# A nanobody against a molybdopterin synthase sulfur carrier subunit

A proline marks the site, closing the last strand of the target just before the chain runs out into a glycine-rich tail. The target is the molybdopterin synthase sulfur carrier subunit of a Chloroflexota bacterium, and the binder is a nanobody (VHH). Every structure here is a prediction, and every statement about binding is inferred from those structures without measurement.

Target sequence: MSVSIYIPSPFRTITGSKDYISAVGNTVEDILDSIEEQYPGFSHLVFDEQHKLPGHINIYLNNQEIHEIEGLQTKVRSGDQLAIIPALAGGTM

Starting nanobody: QVQLQESGGGLVQAGGSLRLSCAASGSISGILQMGWYRQAPGKQRELVAVISSGGTGYADSVKGRFTISRDNAKNTVYLQMDSLRPEDTAVYYCNAIQNLGRVRDYWGQGTQVTVSS

Modelled complex:
Amino acid sequence: MSVSIYIPSPFRTITGSKDYISAVGNTVEDILDSIEEQYPGFSHLVFDEQHKLPGHINIYLNNQEIHEIEGLQTKVRSGDQLAIIPALAGGTM
Amino acid sequence: QVQLQESGGGLVQAGGSLRLSCAASGSISGILQMGWYRQAPGKQRELVAVISSGGTGYADSVKGRFTISRDNAKNTVYLQMDSLRPEDTAVYYCNAIQNLGRVRDYWGQGTQVTVSS
């Protein structure tokens, strides 16, 4: 399944200044892992040491935050859009 | 198109306070999140604070000293900066993330904050 991914401005050094990239996979986690293969270092921006989303990142599938669905196990369909949105943990939400 | 205008920067002694403002205008529907970044000379721009419908967030280096807030009637976001330190010296940038089917980010021109010891 091919999806487009919005890359926030602080992460674009890793993606070569691209604001949107494409990746394939069956779940959000598969998509994020596929991006690491294209852009080495990406996983350190979007995963913690336990391979979980850190609190400083929110991910939207289309217009819905993935924690409201199935988190990283949320299934994707071709033509879906992911948006990676910076947040901050540790005193937040 | 979103236009962001920062104000409230300046020179302040360590231990002092400043309040930054960011007024948003233009096509402001669909804003998911607003926030403040800062960039010190020779350093990368870093996220300082965010505000969205889900709440607020702060970098560890500013927790307990900085407070982000929003006045929806004025489309303005504020950063109250207390107990300022020389290491808080930077250009502070307002940021907005908008989703109207395509996600875009917008930036202000920045406002200088200088904290003297």

Residues are numbered sequentially along each chain, without an antibody numbering scheme. In the starting model, the backbone of that proline, target P86, forms a hydrogen bond with binder Q33 in CDR1. Framework residue L47 rests against target P86 and L88. In CDR3, I97 meets target I85, N99 hydrogen bonds to target N63, and V103 lies along target Y6, A83 and the backbone of Y20. Binder R102 and D105 form salt bridges with target D19 and R12, respectively.

Each variant carries one mutation in the nanobody and is compared with the parent sequence, the best design up to that point.

## CDR2 and the target's tail

Y58F, in CDR2, leaves computed binding about the same. The tyrosine only grazes target L88, A89 and G91, and the phenylalanine stays just as loosely near L88 and A89. A hydrogen bond appears elsewhere, between binder D105 and target S9, without net benefit. The hydroxyl at position 58 seems dispensable, and the parent sequence is retained.

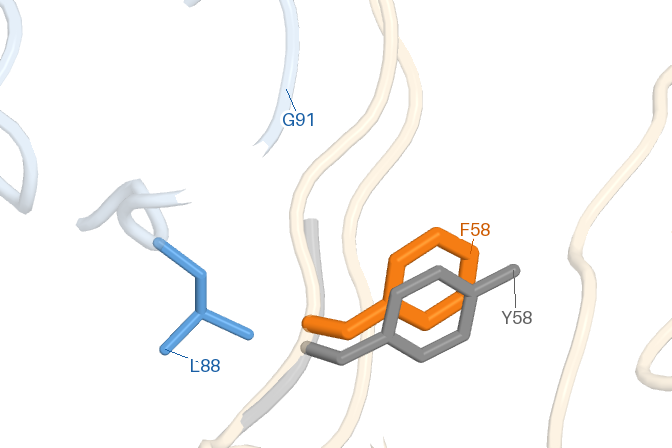
Y58F beside target L88 and G91, with the old side chain in gray, the new one in orange and target residues in blue. Only one of the repeated predictions is pictured each time, with dashes for its possible hydrogen bonds; a bond that most other predictions lack is treated as absent in the text.

T56L, two positions earlier, has a neutral predicted effect. The threonine brushes target G91, T92 and M93, while the leucine brushes L88, G90, G91 and T92. A glycine-rich tail probably offers little surface in which to bury a larger hydrophobic group. The mutation is not kept.

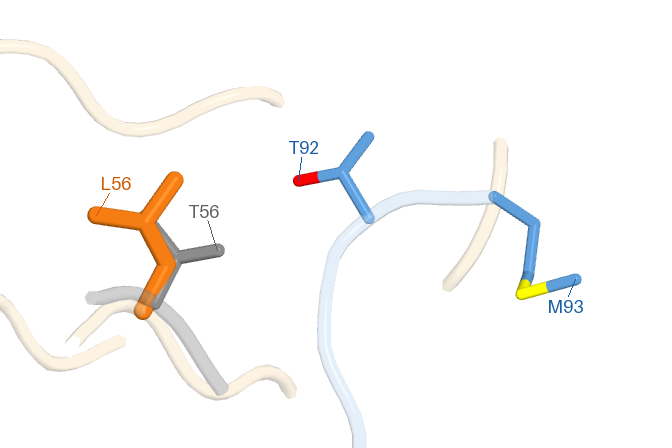
T56L with target T92 and M93.

## The CDR3 loop

With N99T, predicted affinity is essentially unchanged. The asparagine side chain hydrogen bonds to target N63, whereas the threonine reaches the same residue through its backbone. Binder L32 also gains contact with target I85. These changes may offset one another, and the parent sequence keeps its asparagine.

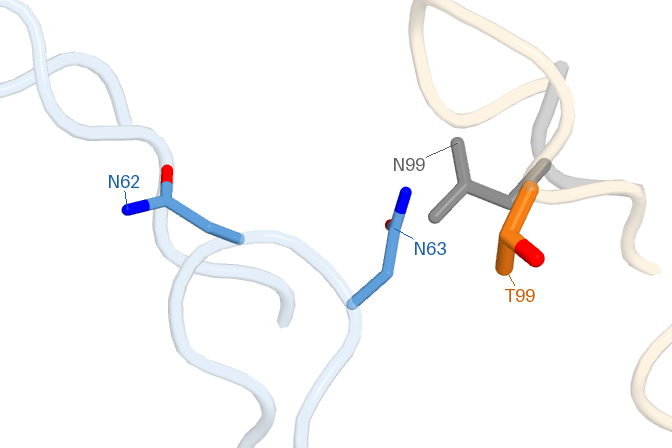
N99T with target N62 and N63.

For R104M, computed binding goes down. The arginine makes only glancing contact with target Y6, yet with methionine the nanobody can no longer be placed reliably on the target. So slight a contact does not explain the loss, although an effect on the loop's shape or charge is possible. R104 stays.

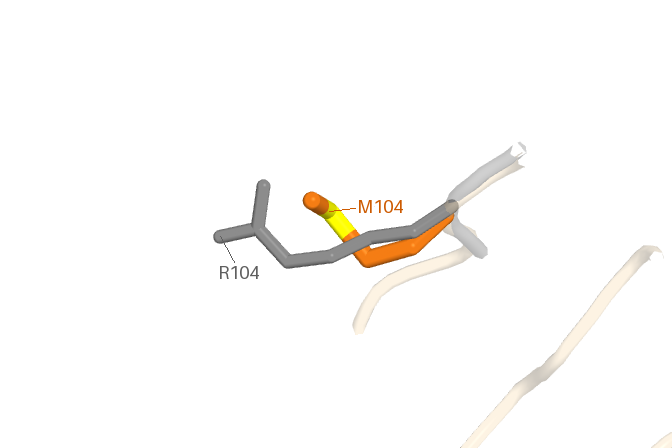
R104M, with no target residue close enough to be drawn.

## CDR1 and CDR2 along the target's sheet and tail

S52Y, in CDR2, increases predicted affinity. The serine has no consistent contact with the target, while the tyrosine is long enough to lie against target N58 and E65. An aromatic ring with a hydroxyl plausibly suits this polar patch, since it covers surface while remaining compatible with water.

The rest of the interface adjusts as well. Binder Q33 gains hydrogen bonds to target N58 and Y60, binder N99 adds a backbone hydrogen bond to target N63, and the salt bridge from binder D105 to target R12 disappears. The benefit may therefore come partly from how the whole nanobody sits. S52Y enters the parent sequence.

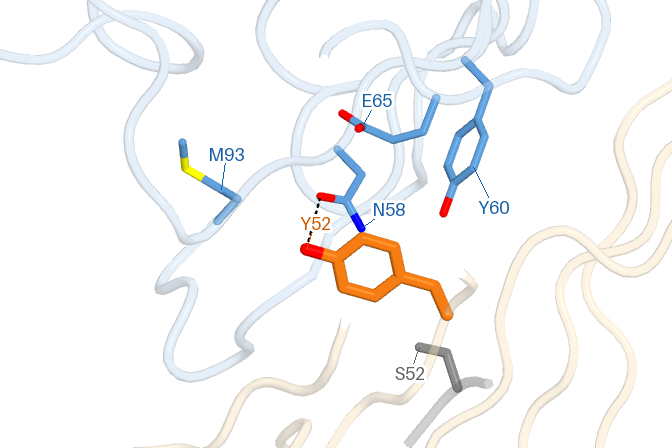
S52Y with target N58, Y60, E65 and M93.

The predicted effect of Q33L, in CDR1, is strongly negative. The glutamine hydrogen bonds to target N58, Y60 and the backbone of P86, and also lies against I85. With leucine, no dependable binding mode is found. Leucine is similar in size but cannot donate or accept a side-chain hydrogen bond, so it would presumably leave those polar groups covered and unpaired. The mutation is discarded.

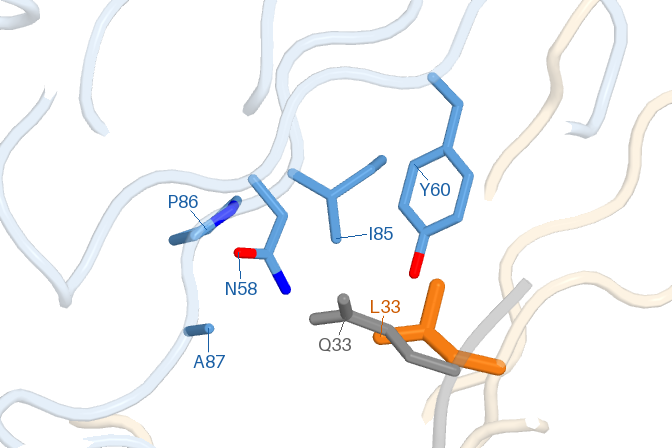
Q33L with target N58, Y60, I85, P86 and A87.

At the neighboring position, L32N sharply decreases predicted affinity. The leucine side chain sits against target Y60 and N63, and its backbone hydrogen bonds to Y60. The asparagine variant yields no trustworthy complex. Asparagine could in principle make the same backbone bond, which suggests that the loss lies in the nonpolar cover that leucine gives the tyrosine ring. L32 is retained.

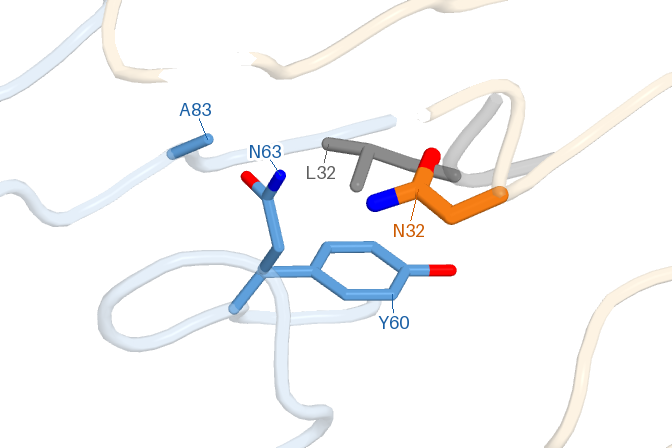
L32N laid onto the parent's pose, with target Y60, N63 and A83.

Back in CDR2, G57K sends computed binding up by a large margin. The glycine only skims target L88. The lysine reaches across to hydrogen bond with the backbone of target G55 and I57 and with N58, while making close contact with G55 and A87. Backbone carbonyls are good partners for a lysine's ammonium group, and its long aliphatic stem can rest on a small residue such as alanine. That fit probably accounts for the gain, which involves no salt bridge. The parent sequence now carries S52Y and G57K.

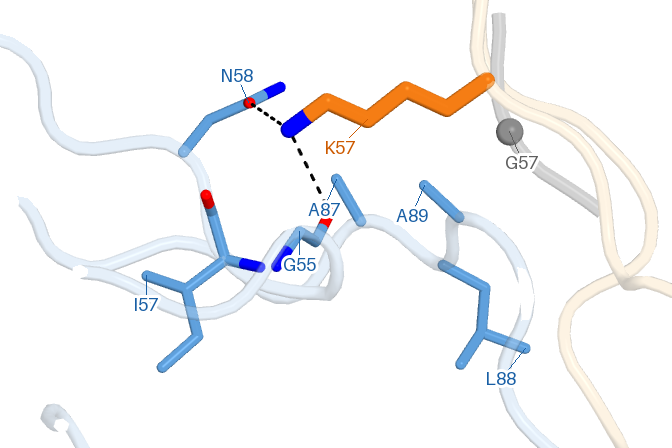
G57K with target G55, I57, N58, A87, L88 and A89.

Y52A has a large negative predicted effect. Where the tyrosine lies firmly against target N58 and E65, the alanine is only marginally in reach of N58, Y60 and E65. A new hydrogen bond from the backbone of binder G54 to target E65 does not make up the difference. Together with the earlier serine, this suggests that a small side chain leaves the patch unfilled. The tyrosine stays.

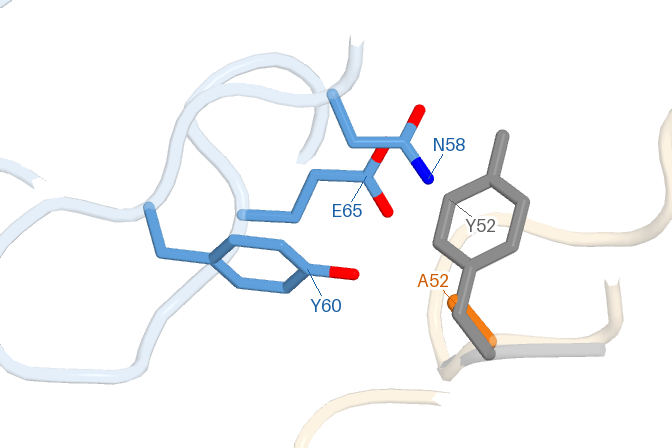
Y52A with target N58, Y60 and E65.

Computed binding also goes down steeply with Y52P. The ring that covers target N58 and E65 is gone, and the model no longer settles on a credible complex. Proline lacks tyrosine's reach, and its constrained backbone may additionally distort CDR2. This variant is dropped too.

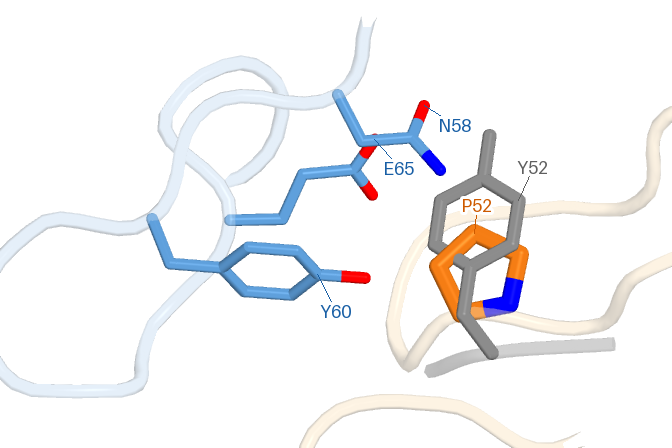
Y52P with target N58, Y60 and E65.

Predicted affinity decreases greatly with L32T. In the current parent sequence, the leucine still contacts target Y60 and N63, but the threonine variant has no reliable placement. Threonine and asparagine are both smaller and more polar than leucine, so the two results point to a need for a sizeable hydrophobic group here. A role for L32 in shaping CDR1 is also possible. The leucine is again kept.

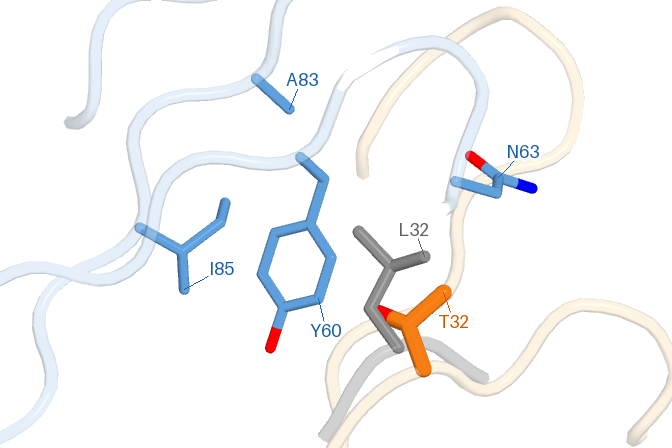
L32T laid onto the parent's pose, with target Y60, N63, A83 and I85.

A59L, at the end of CDR2, makes no clear difference to computed binding. The alanine is at the fringe of target L88 and G90, and the leucine remains at the fringe of L88. As at binder position 56, extra hydrophobic bulk beside the tail appears to find nowhere to settle. The parent sequence is unchanged.

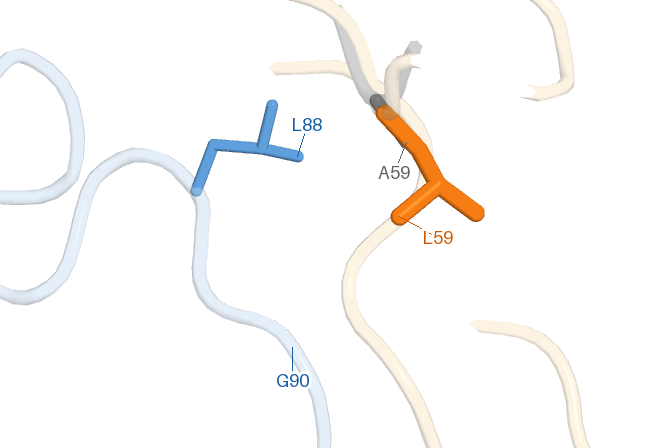
A59L with target L88 and G90.

## CDR3 across the target's sheet

R102H leaves predicted affinity roughly level. The arginine forms a salt bridge with target D19 and leans on Y20, while the histidine loses the bridge and keeps only a faint contact with Y20. The ion pair evidently adds little in the model, perhaps because it lies at the rim, where water competes for both charges. The arginine remains.

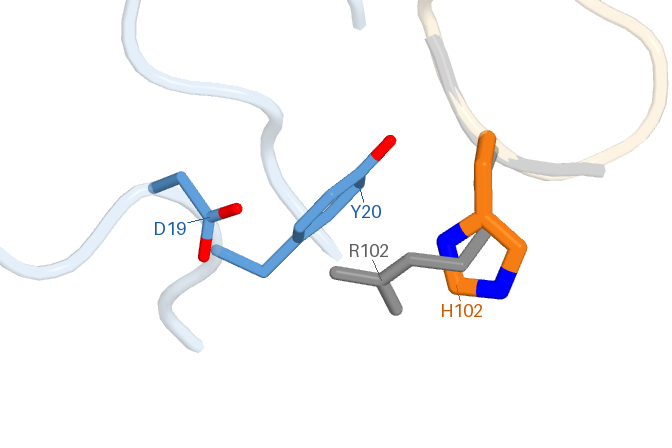
R102H with target D19 and Y20.

The predicted effect of I97W is positive. The isoleucine contacts target I85, and the tryptophan extends over Y6, I85 and P86. These residues offer aromatic and aliphatic surface that a broad indole ring is likely to cover more completely. Elsewhere, binder Q33 gains close contact with target Y60, and binder K57 loses its close contact with target G55. I97W joins S52Y and G57K in the parent sequence.

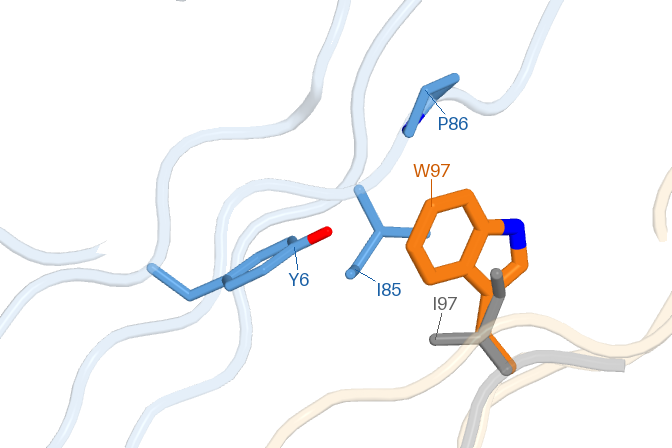
I97W with target Y6, I85 and P86.

N99S decreases predicted affinity. In this parent sequence, the asparagine hydrogen bonds to target N63 through both backbone and side chain, and also fits closely against it. The serine preserves both kinds of hydrogen bond but loses the close fit, probably because it is too small. The mutation is not adopted.

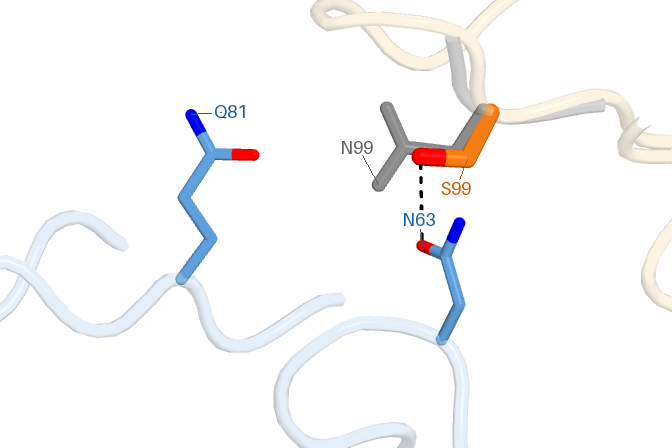
N99S with target N63 and Q81.

With N99V, computed binding goes down markedly. The valine keeps the backbone hydrogen bond and the close fit to target N63, but cannot form the side-chain bond. CDR1 loosens too: binder L32 loses its backbone hydrogen bond to target Y60, and binder Q33 loses close contact with target Y60 and I85. Position 99 thus seems to favor a side chain with both polarity and some bulk. Threonine, tolerated earlier, has both, although it was tested in a different parent sequence and bonded only through its backbone. N99 is retained.

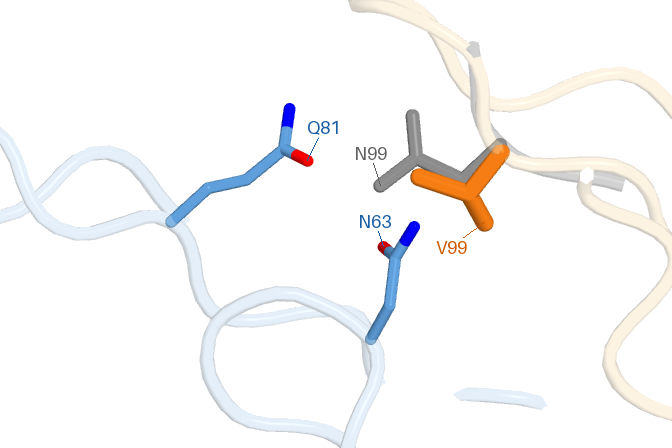
N99V with target N63 and Q81.

## The whole interface

The best design overall carries S52Y, G57K and I97W. Its predicted affinity is far higher than that of the starting nanobody, and its interface is modelled with confidence.

Final nanobody: QVQLQESGGGLVQAGGSLRLSCAASGSISGILQMGWYRQAPGKQRELVAVIYSGGTKYADSVKGRFTISRDNAKNTVYLQMDSLRPEDTAVYYCNAWQNLGRVRDYWGQGTQVTVSS

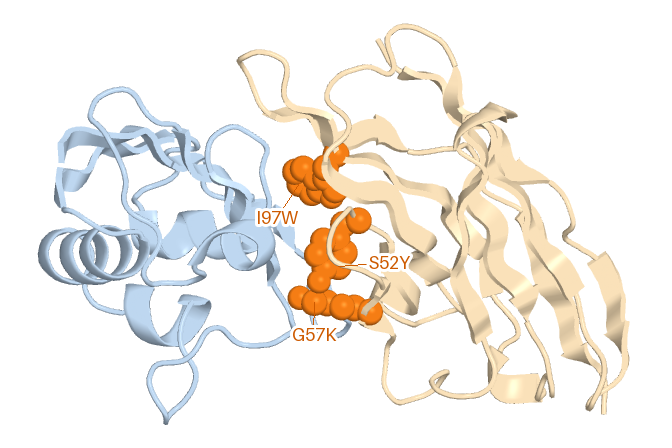
The final complex, with the target in pale blue, the binder in pale orange and the side chains that differ from the start as orange spheres.

The predictions favor a binder centered on target N58, Y60 and N63 and on the neighboring surface of Y6, I85 and P86. In CDR1, they call for hydrophobic leucine at position 32 against target Y60, and for glutamine at 33 to hydrogen bond with target N58, Y60 and the P86 backbone. In CDR2, they favor a large aromatic residue at 52 over target N58 and E65, and lysine at 57 to reach the backbone of target G55 and I57. In CDR3, they favor tryptophan at 97 across target Y6, I85 and P86, and asparagine at 99 against target N63.

The mutations tried at binder positions 56, 58 and 59, beside the tail, change computed binding little, as does giving up the salt bridge at 102. The predictions argue against small polar residues at 32, leucine in place of the amide at 33, small residues or proline at 52, and serine or valine at 99. They also favor keeping arginine over methionine at 104, for reasons its contacts do not reveal.